# Mutating a minibinder against a Marinilactibacillus helix-turn-helix domain

The binder covers a surface formed by the target's first helix, the end of a later helix with the loop that follows it, and the last residues of the chain. Nonpolar side chains lie there among lysines and other polar groups. The target is a helix-turn-helix type 11 domain-containing protein from Marinilactibacillus, possibly a single domain of it, and the binder is a 93-residue miniprotein.

Target sequence: MSSKKDREQKLLLFLSKKQSYMTSEELSSQLEISRKTVYRIIKDINEAFPKGDLILSEKGRVKILY

Starting binder: QRAAAEAEDEEYRRRIIRRILPLIIKAFKVYLQGIEQGESESQRRAALRQKIKEAEGQLSPEEVPLLRRYFREYKRPFFRIFGDPDEEEEEEQ

In silico complex, binder last:
């Protein structure tokens, strides 16, 4: 099983590589986890940051802010 | 009067977020690009520091302390995901 830290690293690296929005379905497929788990990981990442805003989420698509 | 002071504080915080946060996030993206390119941890941290230093040169003297404060606050959770925990403790000293 992948650790939570490993999944967080992979997710952020995929998002930084794209430079654009990715769908939660694309992330689910790439990370081999459920879409529900993708959103949980994103929530956990954002909650650690001061403004809760490292990863922007819009209508089933996500990217690193800016 | 209290409502006016709160509105000024909120506008000040929005200005900080609008100017400073993008610089911080862009600097962290440079670190992430280094991971994909196979750079060492030392090279990635040096590139991050250089990007922040460049950002300081673009800001007013009043904004630089705020950039440094927000960078420190974002660095901690960021390097909890990617960094070496021992290095994070050394920075607190």
């Amino acid at each position: 099983m992948s650790s939570k830290k490993d999944r967080e690293q992979k997710l952020l690296l995929f998002l930084s590589k794209k430079q654009s929005y990715m769908t939660s379905e694309e992330l689910s497929s790439q990370l081999e986890i459920s879409r529900k788990t993708v959103y949980r990981i994103i929530k956990d990442i954002n909650e650690a940051f001061p403004k809760g805003d490292l990863i922007l989420s819009e209508k089933g698509r996500v990217k690193i802010l800016y | 009067q209290r409502a006016a002071a709160e509105a000024e504080d909120e506008e000040y915080r929005r200005r900080i977020i609008r100017r400073i946060l993008p610089l911080i996030i862009k600097a962290f993206k440079v670190y992430l690009q280094g991971i994909e390119q196979g750079e060492s941890e030392s090279q990635r941290r040096a590139a991050l520091r250089q990007k922040i230093k460049e950002a300081e040169g673009q800001l007013s003297p009043e904004e630089v302390p705020l950039l440094r404060r927000y960078f420190r606050e974002y660095k901690r959770p960021f390097f909890r995901i990617f960094g070496d925990p021992d290095e994070e403790e050394e920075e607190e000293q």

All structures and outcomes here come from prediction, not from laboratory measurement. Each step is compared with the parent sequence, the best design up to that point.

## The binder's first and third helices

Step 1 mutates glutamate 63 to glutamine in the binder's third helix, and predicted binding is essentially unchanged. Neither residue makes steady contact with the target, so the charge seems unimportant here. The parent sequence stays.

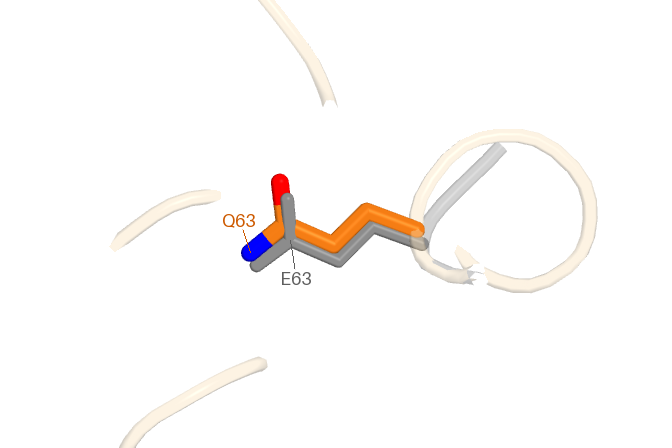
Glutamate 63 to glutamine, with the old side chain gray and the new one orange; target residues, blue in close-ups, are too distant to appear. The close-ups each come from a single predicted structure, whose polar contacts are dashed; some don't hold up in repeat predictions, and the text doesn't count them.

Step 2, lysine 29 to glutamate in the first helix, comes out behind in the prediction. The lysine packs against target Ile64 and hydrogen-bonds to the backbone of Tyr66, whereas glutamate only grazes Ser16 and Gln19. A negative charge may be ill suited to this nonpolar patch near the target's C-terminus. The mutation is dropped.

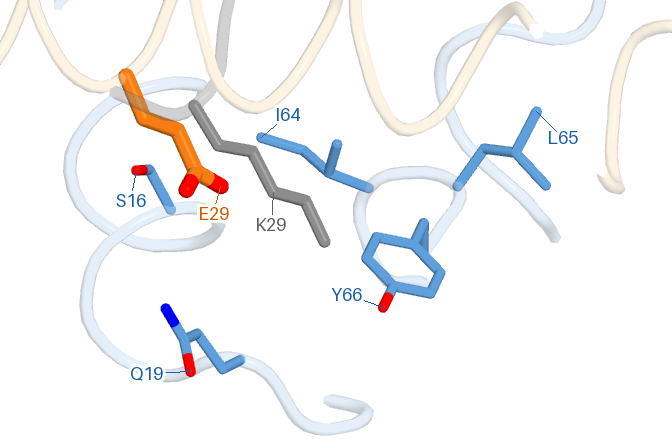
Lysine 29 to glutamate, with target Ser16, Gln19, Ile64 and Tyr66.

Step 3 combines leucine 32 to phenylalanine, glutamate 36 to aspartate and isoleucine 81 to valine, and predicted affinity decreases sharply. In the parent's first helix, Leu32 rests on target Leu13 and Ser16, and Glu36 forms a salt bridge with Lys17. Third-helix Ile81 lies against target Glu8, Gln9, Leu12 and Ile45. The variant cannot be placed reliably on the target and is discarded, with no single mutation identifiable as the cause.

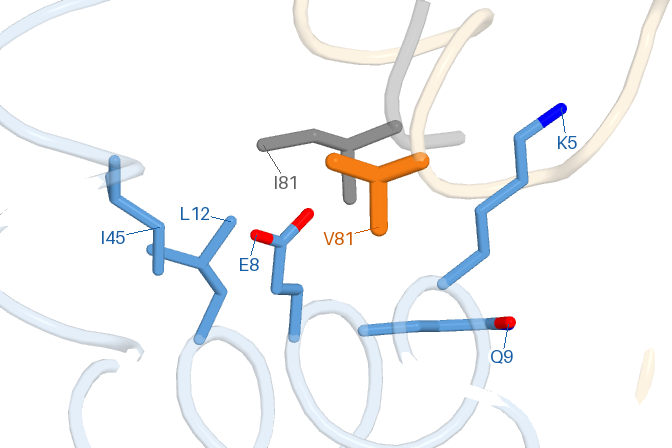
Isoleucine 81 to valine, with target Glu8, Gln9, Leu12 and Ile45.

## Around the target's Phe49–Leu54 loop

Step 4 mutates leucine 21 to arginine, proline 77 to alanine and glycine 83 to proline, and predicted binding is stronger. First-helix Arg21 keeps the leucine's packing on target Tyr66, adds a hydrogen bond to it and forms a salt bridge with Asp53. Ala77 preserves the contacts with target Ala48 and Phe49 and may suit the third helix better than proline. Pro83, in a loop, packs on target Lys5, which glycine hardly reaches. Their separate contributions are unknown, and all three enter the parent sequence.

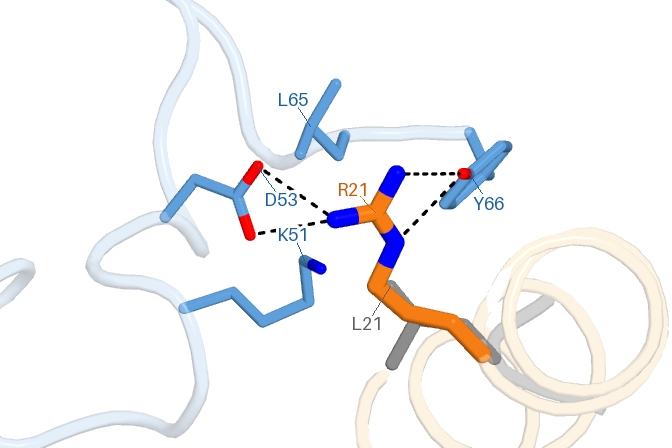
Leucine 21 to arginine, with target Lys51, Asp53 and Tyr66.

With tyrosine 70 to isoleucine in the third helix, step 5 comes out ahead in the prediction. The tyrosine only brushes target Lys51, and isoleucine has no steady target contact, so the benefit is probably indirect. Binder Ile17 and Arg21 now pack on Lys51, and Arg21 hydrogen-bonds to the Gly52 backbone, suggesting that removing the ring lets the loop settle against the first helix. Ile70 is carried forward.

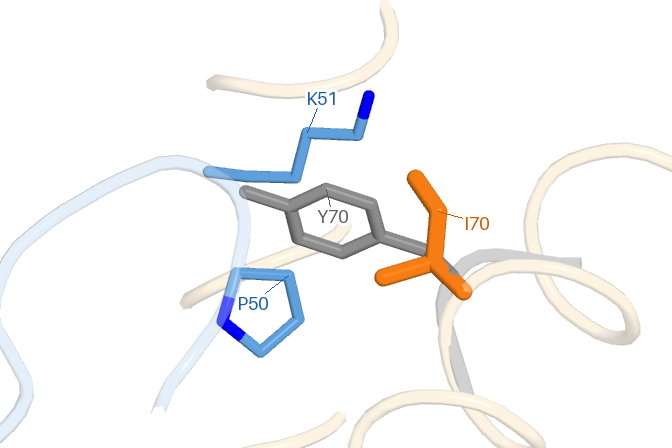
Tyrosine 70 to isoleucine, with target Pro50 and Lys51.

Step 6, tyrosine 74 to tryptophan in the third helix, is predicted to bind much worse. The tyrosine packs on target Phe49 and Pro50 and hydrogen-bonds to the Pro50 backbone. Tryptophan keeps the packing and reaches Leu54, but lacks that bond here, and binder Arg21 loses contacts with Lys51 and Gly52. The larger ring may crowd the loop. Tyr74 stays.

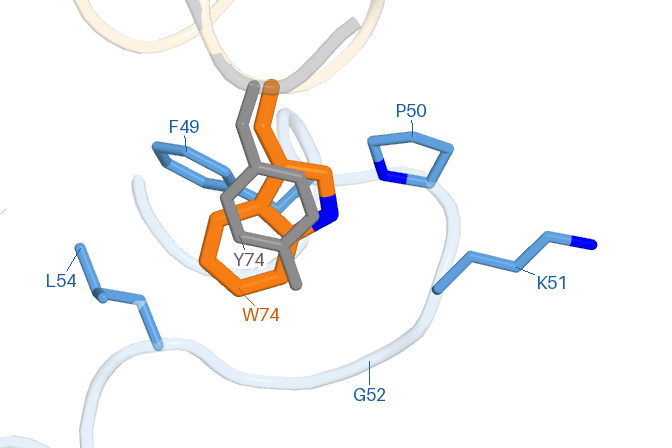
Tyrosine 74 to tryptophan, with target Phe49, Pro50, Gly52 and Leu54.

In step 7, tyrosine 74 to proline, predicted affinity decreases steeply, and no dependable binding arrangement emerges. Proline offers neither an aromatic ring nor a hydroxyl for target Phe49 and Pro50, and it may distort the helix. It is not kept.

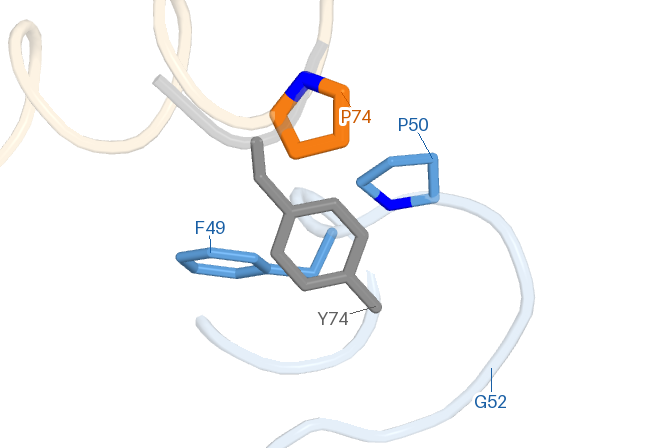
Tyrosine 74 to proline, laid onto the parent's pose, with target Phe49, Pro50 and Gly52.

## Beside target Tyr66 and Pro50

Step 8 mutates lysine 26 to arginine in the first helix and comes out level in the prediction. Both long, positively charged side chains lie against target Tyr66 and appear interchangeable. The parent sequence keeps lysine.

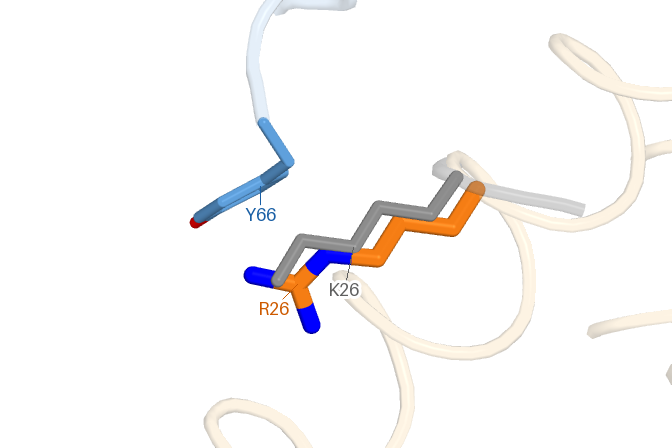
Lysine 26 to arginine, with target Tyr66.

For step 9, tyrosine 74 to methionine, predicted binding is far weaker. Methionine still touches target Phe49 and Pro50 but gives up the hydrogen bond to the Pro50 backbone, which binder Arg21 now engages. Nonpolar contact alone seems a poor replacement for tyrosine's flat ring and hydroxyl, and the mutation is dropped.

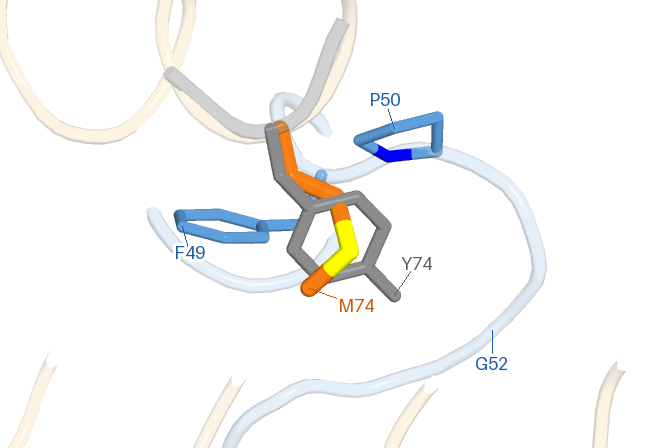
Tyrosine 74 to methionine, with target Phe49, Pro50 and Gly52.

Step 10, glutamate 73 to leucine in the third helix, leaves predicted affinity about the same. Either side chain packs on target Pro50, so this contact apparently needs no charge. Binder Arg21 trades backbone hydrogen bonds to Lys51 and Gly52 for a salt bridge with Asp53. Glu73 is retained.

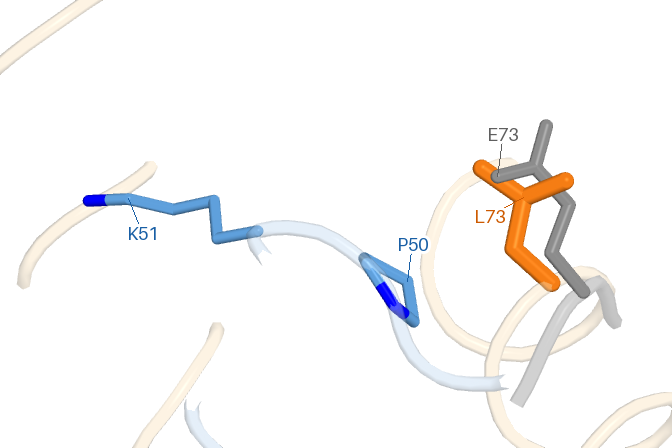
Glutamate 73 to leucine, with target Pro50 and Lys51.

## Along the target's first helix

In step 11, glutamate 36 to asparagine in the binder's first helix, predicted affinity increases. In the parent sequence, glutamate packs on target Lys17 without its original salt bridge. Asparagine keeps that packing and adds hydrogen bonds to Ser16 and the Leu13 backbone, while binder Leu32 gains contact with Leu12. The short amide can donate hydrogen bonds as well as accept them, which probably suits this helix surface. Asn36 joins the parent sequence.

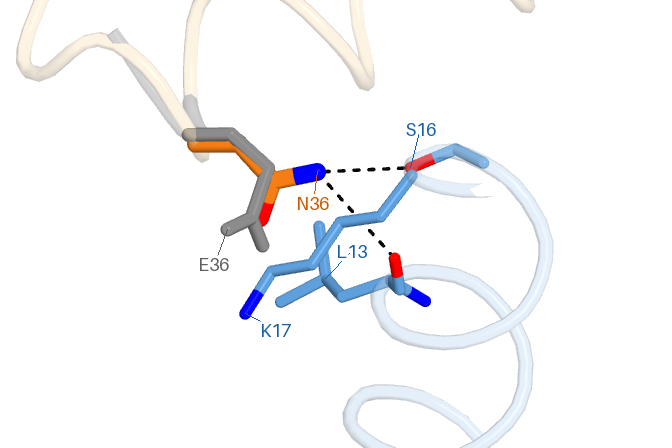
Glutamate 36 to asparagine, with target Leu13, Ser16 and Lys17.

## Between the target's loop and C-terminus

Step 12 combines proline 22 to arginine and isoleucine 25 to alanine, both in the first helix, with tyrosine 74 to tryptophan, and comes out far behind in the prediction. Arg22 only skims target Tyr66, on which proline packs, and Ala25 touches Leu65 instead of Leu54 and Tyr66. Trp74 holds the Pro50 contacts, but binder Arg21 loses hydrogen bonds to the loop. This step cannot separate the three mutations, and none is kept.

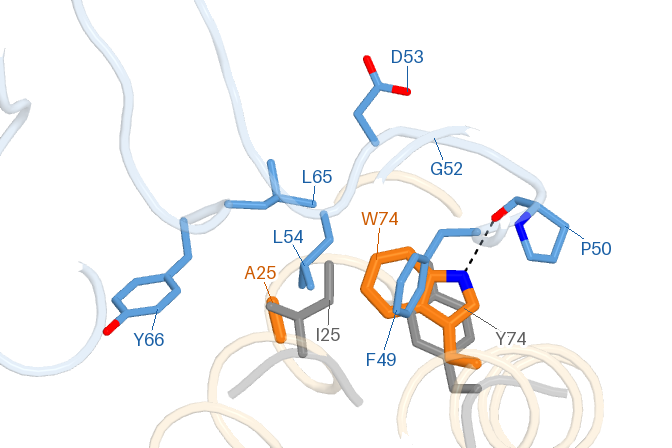
Tyrosine 74 to tryptophan and isoleucine 25 to alanine, with target Phe49, Pro50, Leu54, Leu65 and Tyr66.

Step 13 makes isoleucine 25 to alanine alone, and predicted binding is much weaker. Isoleucine spans target Leu54 and Tyr66, while alanine meets only Leu65. Binder Arg21 and Lys29 also lose their hydrogen bonds to the Gly52 and Tyr66 backbones, respectively, suggesting that isoleucine's bulk positions the whole helix. Ile25 stays.

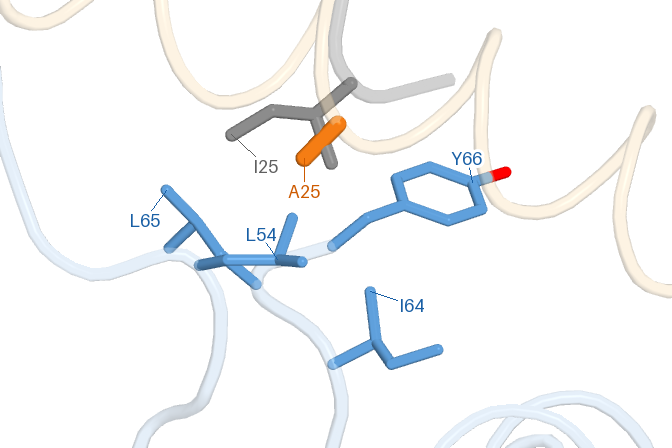
Isoleucine 25 to alanine, with target Leu54, Leu65 and Tyr66.

Step 14, lysine 29 to valine, is predicted to bind about as well as the parent sequence, which is retained. Valine packs on target Ile64 and Tyr66 without lysine's backbone hydrogen bond, and binder Gln33 gains a bond to the Ser16 backbone. Taken with the glutamate result, this suggests that packing matters more here than positive charge.

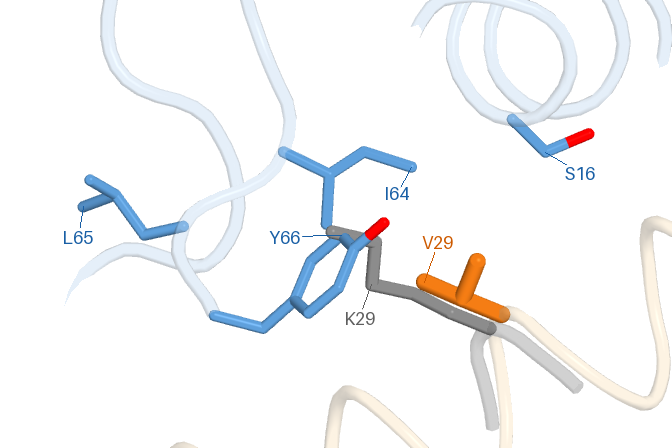
Lysine 29 to valine, with target Ser16, Ile64 and Tyr66.

Step 15 applies tyrosine 74 to tryptophan to the Asn36 parent, and predicted affinity decreases greatly. This time tryptophan keeps the hydrogen bond to the target's Pro50 backbone, so that bond is evidently not sufficient. Binder Arg21 again loses contacts with Lys51 and Gly52, consistent with an oversized ring disturbing the fit. The mutation is discarded.

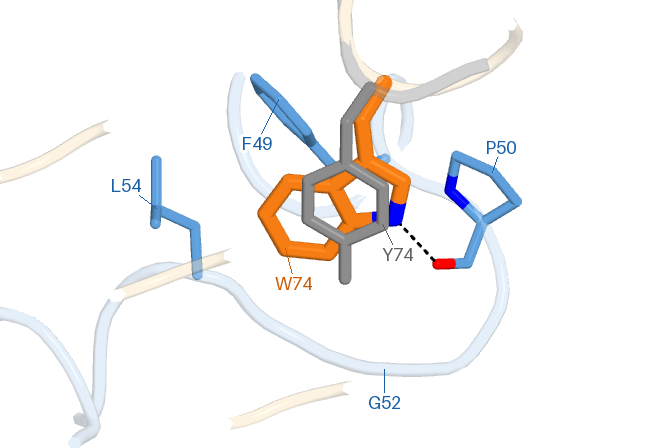
Tyrosine 74 to tryptophan, with target Phe49, Pro50, Gly52 and Leu54.

Step 16 combines proline 22 to arginine, isoleucine 25 to alanine and alanine 47 to leucine, and is predicted to bind far worse. Binder positions 22 and 25 shift from target Tyr66 to Leu65, and Lys29 leaves Ile64. Position 47, in the second helix, has no steady target contact with either side chain. Ala25 alone could account for the loss, leaving the other effects unresolved. The parent sequence stands.

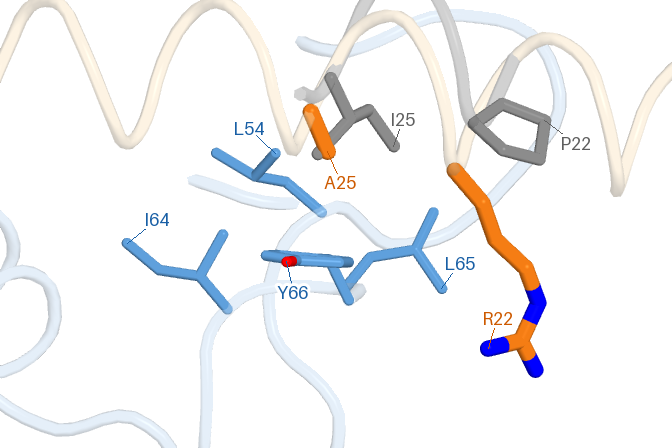
Isoleucine 25 to alanine and proline 22 to arginine, with target Leu54, Ile64, Leu65 and Tyr66.

## What the target wants from a binder

The best design, from step 11, carries Arg21, Asn36, Ile70, Ala77 and Pro83. It has a confidently modelled interface and comes out far ahead of the starting binder in the prediction.

Final binder: QRAAAEAEDEEYRRRIIRRIRPLIIKAFKVYLQGINQGESESQRRAALRQKIKEAEGQLSPEEVPLLRRIFREYKRAFFRIFPDPDEEEEEEQ

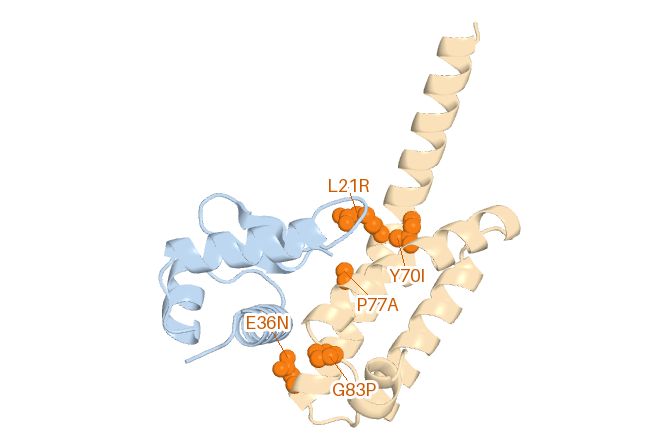
The final complex, with the target pale blue, the binder pale orange and the side chains that differ from the start as orange spheres.

The predictions favor a bulky nonpolar residue such as binder Ile25 against target Leu54 and Tyr66, and tyrosine at binder position 74 against Phe49 and Pro50. Binder Leu32, Ile35, Ile81 and Phe82 cover the nonpolar face around target Leu12 and Leu13, and Phe78 rests on Phe49, although none is tested alone.

At the polar edges, the predictions favor asparagine at binder position 36, bonding to the target's first helix, and isoleucine over tyrosine at 70. Arg21, introduced with two other mutations, hydrogen-bonds along the target backbone from Lys51 to Asp53. Binder positions 26, 63 and 73 tolerate the substitutions tried, and 29 accepts lysine or valine. The predictions argue against glutamate at 29, alanine at 25, the combination of Phe32, Asp36 and Val81, and tryptophan, methionine or proline at 74.